Client: What sequences are we starting from?

Consultant: The target, an archaeal GTP-binding protein: MKMKVCLVGEAAVGKTSLIRRFVLDDFDDKYIQTLGTKVSKKEILTQATDGTGELRIDMTIWDIMGQKGFRELLKEAYFYGAKGILAVCDVTRKRTLDDLDDWIEGVYSVTGRIPIEFLANKVDLEKPELGEEELIQAARAYDSSFHFTSAKSGVNVELAFQSLGERIVKERYARKVVPEE

The starting minibinder, 73 residues long: SALYERAARLGFSPELVDRLTQQLFEAIKNGNPRRIRQVVREIEQEPNWFDLMEIVLLLAIQKVAEWMKRKAQ

Modelled complex:
Amino acid sequence: MKMKVCLVGEAAVGKTSLIRRFVLDDFDDKYIQTLGTKVSKKEILTQATDGTGELRIDMTIWDIMGQKGFRELLKEAYFYGAKGILAVCDVTRKRTLDDLDDWIEGVYSVTGRIPIEFLANKVDLEKPELGEEELIQAARAYDSSFHFTSAKSGVNVELAFQSLGERIVKERYARKVVPEE
Amino acid sequence: SALYERAARLGFSPELVDRLTQQLFEAIKNGNPRRIRQVVREIEQEPNWFDLMEIVLLLAIQKVAEWMKRKAQ
């Protein structure tokens, strides 16, 4: 099963490092990079929704890095066909959580409503401005969940990507291919 | 480029890729969502369309980005 996901958030929240940590030894020297966009690929194994065994997900991860004006012109191309959003903020900078609303609305304007996982990144750093209460409130506003992550230590990185992949699969089966029961 | 080499490995002609890329680039540049949707639907008629879509979208983004960079200078 192939799926496109968008990794969104302000510059310097650690999006690129999260992708590198998730893809591990599959460095970006082989991936396609254009101005303001990097695309990486990772295979994920999950459980089939009918309980029959493993489902193989080929996840294409679009890292959107461009300026706001540039992003607005290109939003159709950036977000077309996305099935999920990884919305990344920096726990040491509260504004980066507030900024995610514009990113998410931009994706929704192209795709309609799709699953979101919030990644509250940089939990390895001191003096956080964001805690559970802020993330619970933000995730609830989008009927979504969140993970506290560190690209440096690896805390919850695989779990966050896995969780999004599983939610996308679950939504897809509920919509198209749910067997009669 | 690496994108054209990938398209060739998947069996897509450079002429097809160039045409779809140019059409998508013009549609994005002109802010025309209807034309963007038309090009996307044409891509969806191809075998291996998921990979072709990725290639064409990235090439079009590159063209738009370079066009905007030149206008800003």

Client: Where does the binder sit?

Consultant: Mainly its fourth helix lies across a hydrophobic surface that includes target Ile32, Leu35, Trp62, Phe70, Leu73, Leu74 and Ala77, with target Lys2, Lys41 and Tyr80 nearby. Every structure and binding effect here is computed, not measured.

Client: Binder Phe50, in helix 4, rests against target Lys2 and Met3. What does Phe50Gln do?

Consultant: It ranks far worse than the starting design, which remains the parent sequence. No reliable pose emerges. A polar amide is probably a poor substitute for a ring lying against that strand.

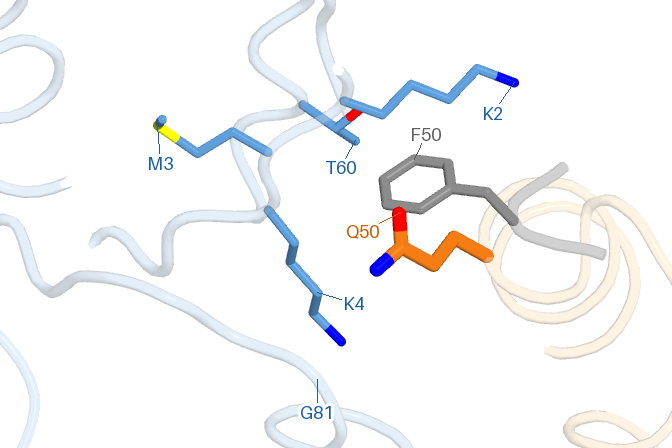
Phe50Gln near target Lys2, Met3, Lys4 and Thr60, with the old side chain gray, the new one orange and target residues blue. The close-ups each come from a single predicted structure, whose polar contacts are dashed; the text counts only contacts that most of the models share.

Client: In binder helix 2, Ile28 touches target Leu73. How about Ile28Thr?

Consultant: That scores below the parent. Thr28 reaches target Phe70, Leu73 and Leu74, but the binder shifts, trading contacts elsewhere and separating its Leu58 from target Trp62. A hydroxyl may suit this greasy patch poorly.

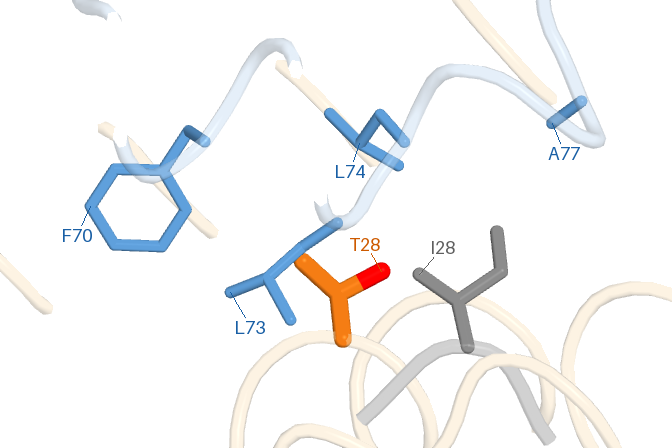
Ile28Thr with target Phe70, Leu73, Leu74 and Ala77.

Client: And Leu57Asn? That helix 4 leucine sits against target Trp62 and Ala77.

Consultant: Predicted affinity is lower, so leucine stays. Asn57 only grazes those residues and target Lys4, suggesting that hydrophobic packing is lost with little in return.

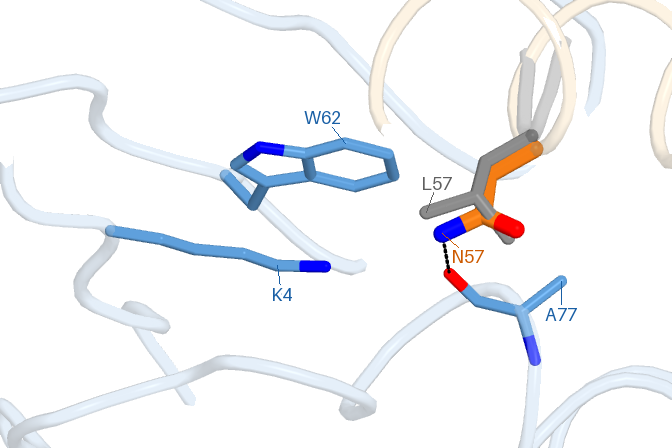
Leu57Asn with target Lys4, Trp62 and Ala77.

Client: What if Phe50Met replaces the ring beside target Lys2 and Met3?

Consultant: The variant comes out behind in the prediction. Met50 makes no lasting target contact, and the pose moves. Hydrophobicity alone seems insufficient here; the ring's shape may matter.

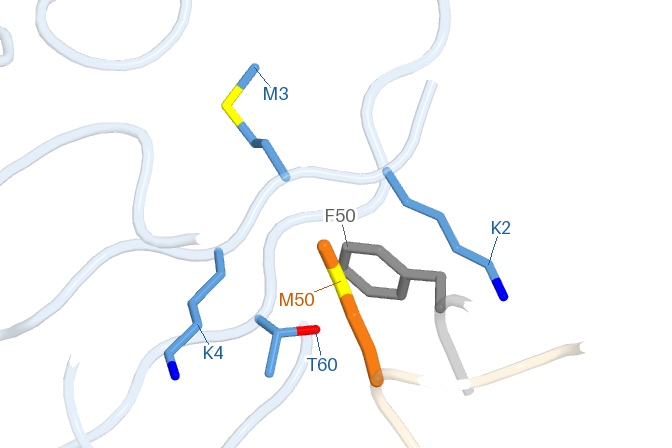
Phe50Met with target Lys2, Met3, Lys4 and Thr60.

Client: Lys69, late in binder helix 4, just brushes target Leu35. What about Lys69Met?

Consultant: It ranks better and becomes the parent sequence. Met69 has no persistent target contact, although binder Gln62 now meets target Leu35. Removing a charge beside a hydrophobic patch may help, but the contacts leave the cause unclear.

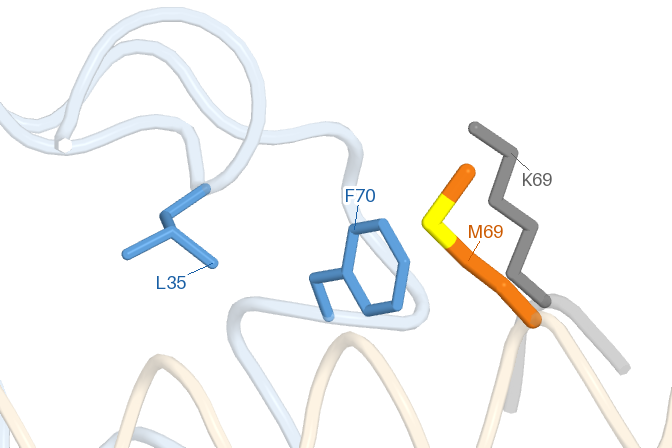
Lys69Met with target Leu35 and Phe70.

Client: In this parent, Phe50 lies against target Lys2, Met3, Lys4 and Thr60. How does Phe50Glu fare?

Consultant: It scores far below the parent, and its placement is uncertain. An acid might seem a match for two lysines, but their long hydrocarbon stems also offer a packing surface, which phenylalanine presumably uses.

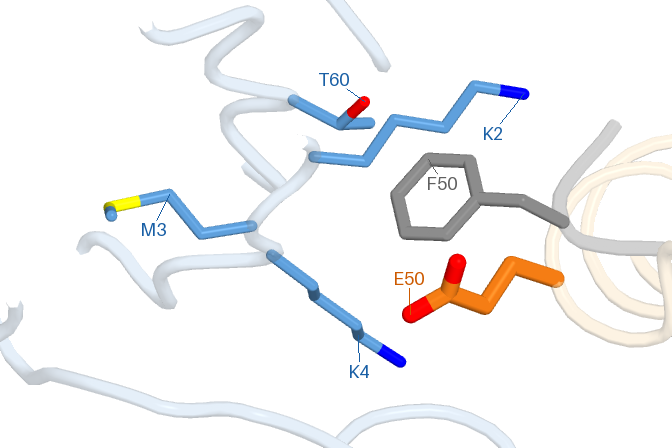
Phe50Glu with target Lys2, Met3, Lys4 and Thr60.

Client: Take Ile28Leu/Ile61Met. Ile28 now skims target Leu73, Leu74 and Ala77, while Ile61, in helix 4, nestles against target Leu74, Ala77 and Tyr78.

Consultant: The pair ranks worse and is dropped. Leu28 packs against target Leu74 and Ala77, and Met61 adds target Trp62 to its neighbors, while binder Gln62 loses target Leu35. Touching more need not mean fitting better, and neither mutation can be singled out.

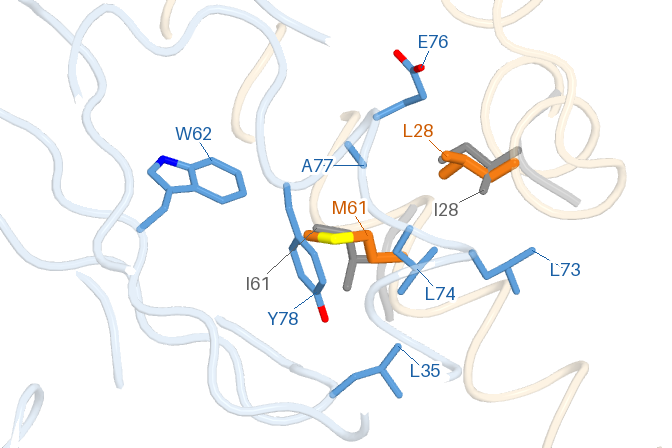
Ile28Leu/Ile61Met with target Trp62, Leu73, Leu74, Ala77 and Tyr78.

Client: What about Phe50Trp/Glu54Tyr? Phe50 covers the target's Lys2 to Lys4 stretch, and Glu54, a helical turn along, touches target Trp62 near the like charge of target Asp26.

Consultant: Predicted affinity is far lower, with no dependable pose. Two enlarged side chains may crowd the interface, though their effects cannot be separated.

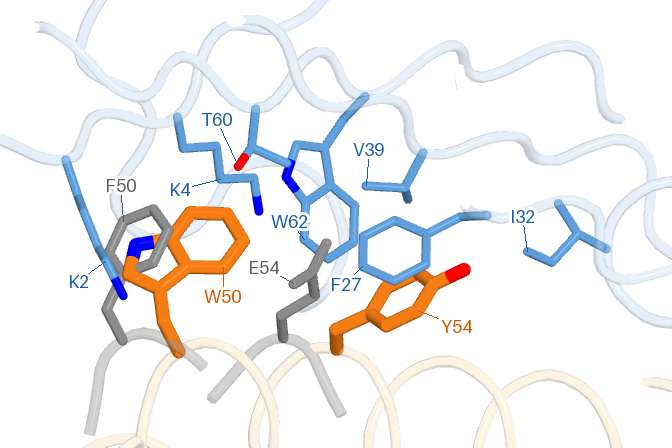
Phe50Trp/Glu54Tyr with target Lys2, Lys4, Phe27, Thr60 and Trp62.

Client: And Glu54Met alone, at that spot by target Trp62 and Asp26?

Consultant: It comes out far behind in the prediction. Met54 lies against target Lys4 and Trp62, and binder Gln62 loses target Leu35. Glu54 forms a salt bridge with target Lys41 in the starting model, so its charge may be useful despite the nearby aspartate.

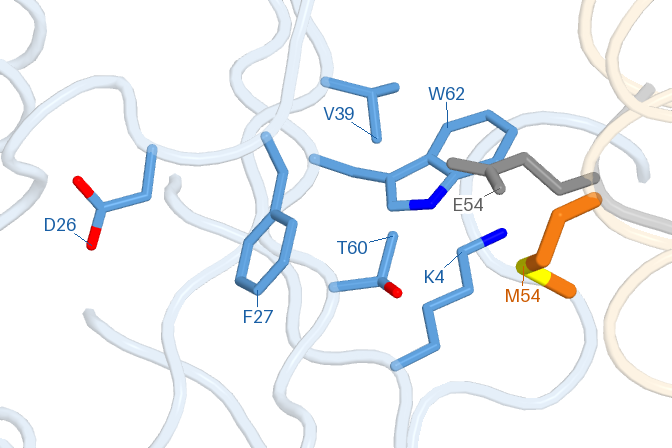
Glu54Met with target Lys4, Asp26, Phe27 and Trp62.

Client: How does Glu54Tyr/Ile61Lys do? It replaces the acid by target Trp62 and the isoleucine against target Leu74, Ala77 and Tyr78.

Consultant: It ranks far worse, and the prediction cannot place it with confidence. Burying lysine among hydrophobic residues is usually costly, but losing the glutamate could also be responsible.

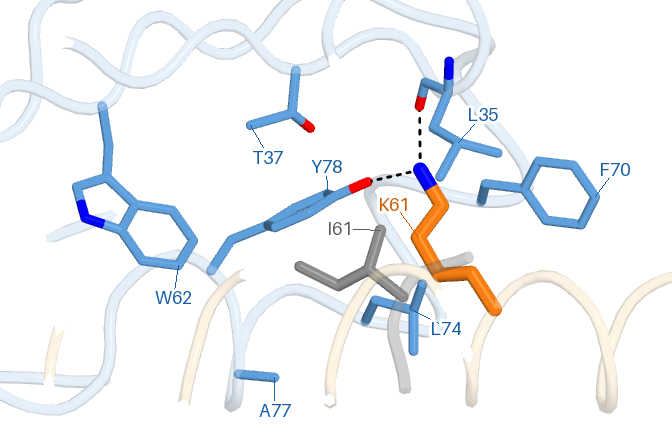
Ile61Lys, one mutation of the pair, with target Trp62, Leu74, Ala77 and Tyr78.

Client: Consider Met53Ile/Leu58Ser, both in helix 4. Met53 touches target Tyr80, and Leu58 sits against target Phe27, Val39 and Trp62.

Consultant: This scores far below the parent, which still carries only Lys69Met. Ile53 has no consistent target contact, and Ser58 hardly reaches target Ile32, Val39 and Trp62. Both positions lose packing, so either or both may account for the drop.

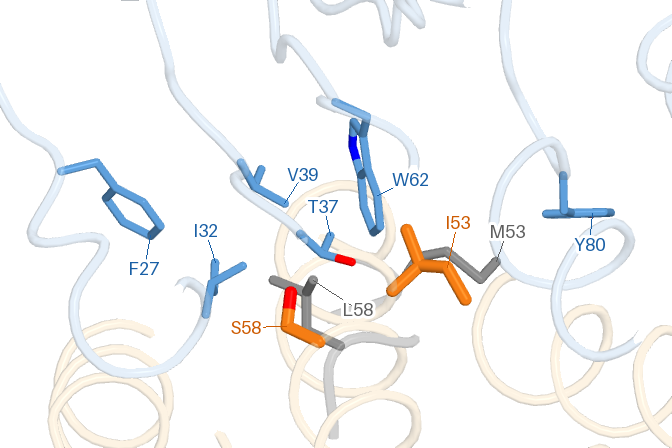
Met53Ile/Leu58Ser with target Phe27, Ile32, Val39, Trp62 and Tyr80.

Client: In binder helix 3, Val40 touches target Tyr80. What happens with Val40Tyr?

Consultant: The variant comes out ahead in the prediction and is carried forward. Tyr40 packs against target Ala77 and Tyr80 and hydrogen-bonds to the Ala77 backbone. Binder Ile28, Pro33 and Ile36 gain contacts, while helix 4 sheds some. The larger ring probably fills space that valine leaves open.

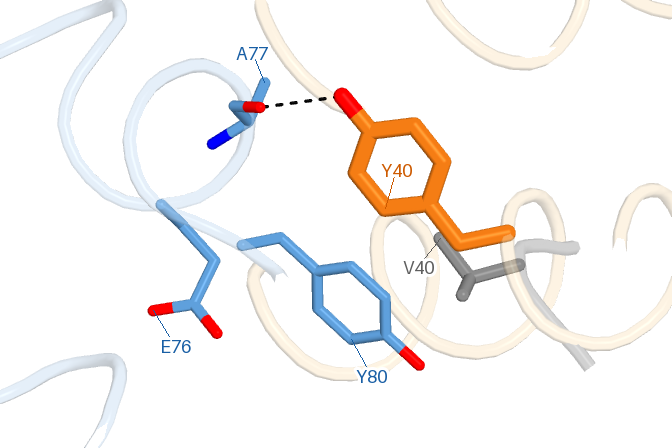
Val40Tyr with target Glu76, Ala77 and Tyr80.

Client: And Leu3Asn, in helix 1, where leucine only grazes target Phe27?

Consultant: It ranks about level, so the parent stands. Asn3 keeps no regular target contact, and binder Gln62 loses target Ile32. This peripheral leucine apparently contributes little.

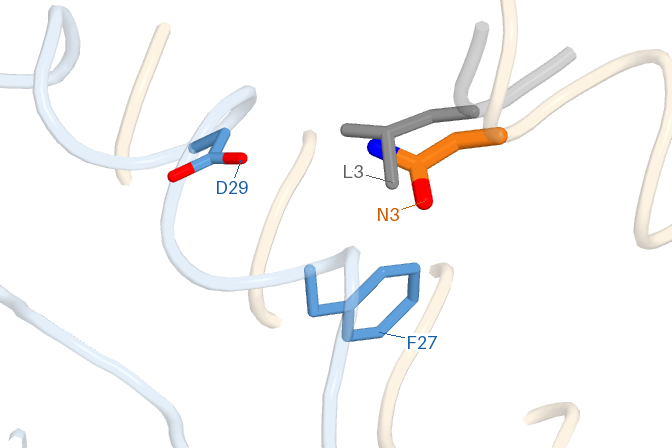
Leu3Asn with target Phe27 and Asp29.

Client: Binder Asp51, in helix 4, forms a salt bridge with target Lys2. What about Asp51Glu?

Consultant: Predicted affinity is essentially unchanged, and aspartate stays. Glu51 keeps the bridge and also packs against that lysine. Either acid seems able to reach its flexible partner.

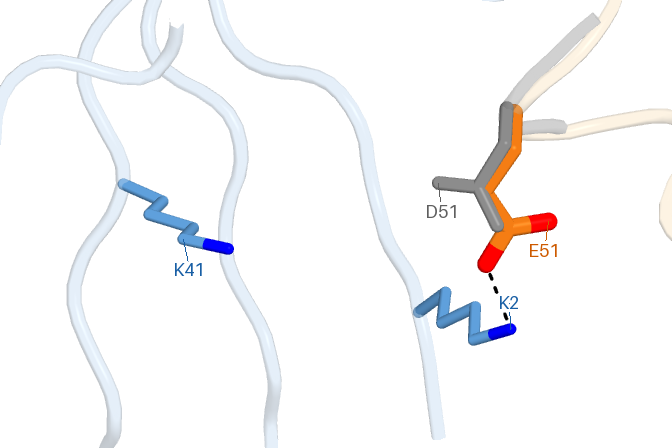
Asp51Glu with target Lys2 and Lys41.

Client: What does Tyr40Phe/Met53Arg do? Both old residues touch target Tyr80, and Tyr40 also has its packing and hydrogen bond at target Ala77.

Consultant: It scores above the parent and replaces it. Phe40 keeps both packing contacts without the hydrogen bond, which therefore looks dispensable. Arg53 lies against target Tyr80, and arginine can pair well with aromatic rings, but the gain belongs to the two mutations together.

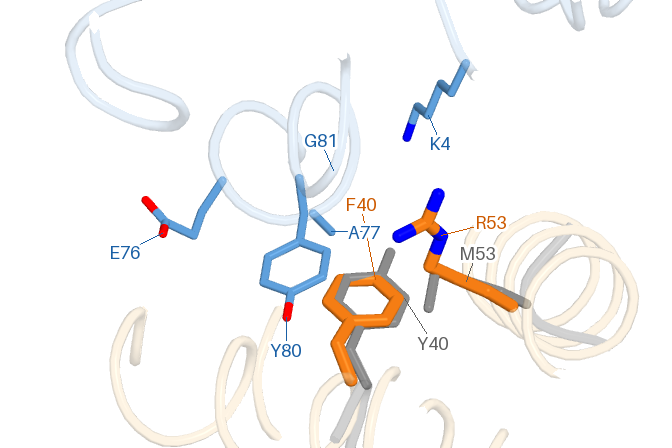
Tyr40Phe/Met53Arg with target Glu76, Ala77, Tyr80 and Gly81.

Client: Binder Glu66, in helix 4, rests on target Tyr31. How about Glu66Trp?

Consultant: It ranks much the same and is not adopted. Trp66 finds no stable target contact, and binder Arg6 loses its salt bridge to target Asp26. Added bulk seems to gain nothing at this edge.

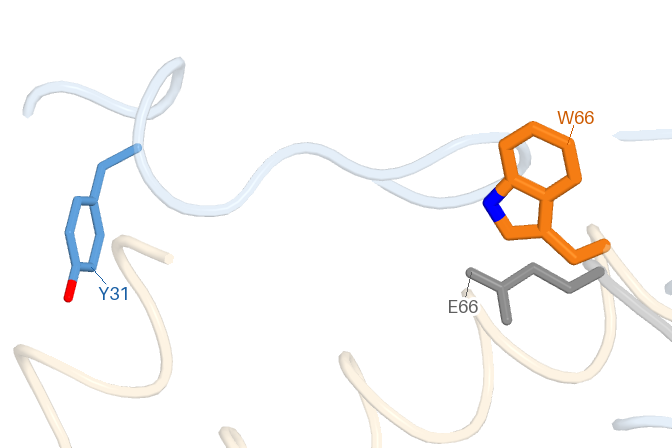
Glu66Trp with target Tyr31.

Client: Which design is best overall?

Consultant: The one carrying Val40Phe/Met53Arg/Lys69Met. It ranks far better than the start, with a confidently predicted interface.

Its sequence: SALYERAARLGFSPELVDRLTQQLFEAIKNGNPRRIRQVFREIEQEPNWFDLREIVLLLAIQKVAEWMMRKAQ

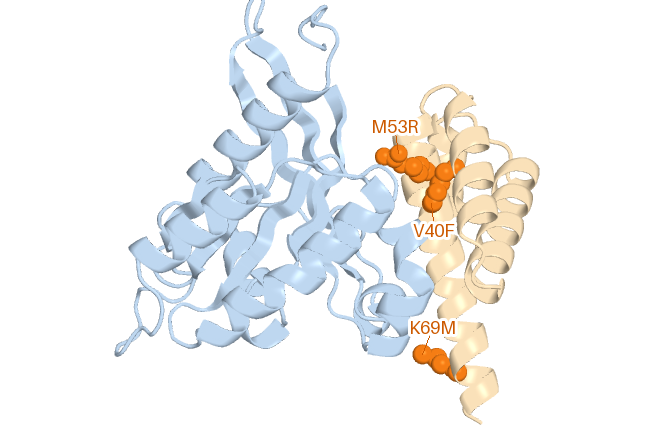
The final complex, with the target pale blue, the binder pale orange and side chains that differ from the start as orange spheres.

Client: So what does this target want from a binder?

Consultant: The predictions favor a hydrophobic face on binder helix 4: Phe50 against the target's Lys2 to Lys4 strand, Leu57 and Leu58 on target Trp62, and Ile61 on target Leu74 and Tyr78. The evidence for 58 and 61 comes only from paired mutations. They also favor keeping binder Glu54, which bridges to target Lys41 in the final model, and Ile28 by target Leu73. Either acid serves at 51.

Around target Ala77 and Tyr80, they favor an aromatic ring at binder position 40, best as phenylalanine together with Arg53. Methionine is preferred to lysine at 69, while 3 and 66 tolerate the changes tried. The things to avoid are replacing Phe50 or Glu54 and putting polar or charged side chains into the hydrophobic face.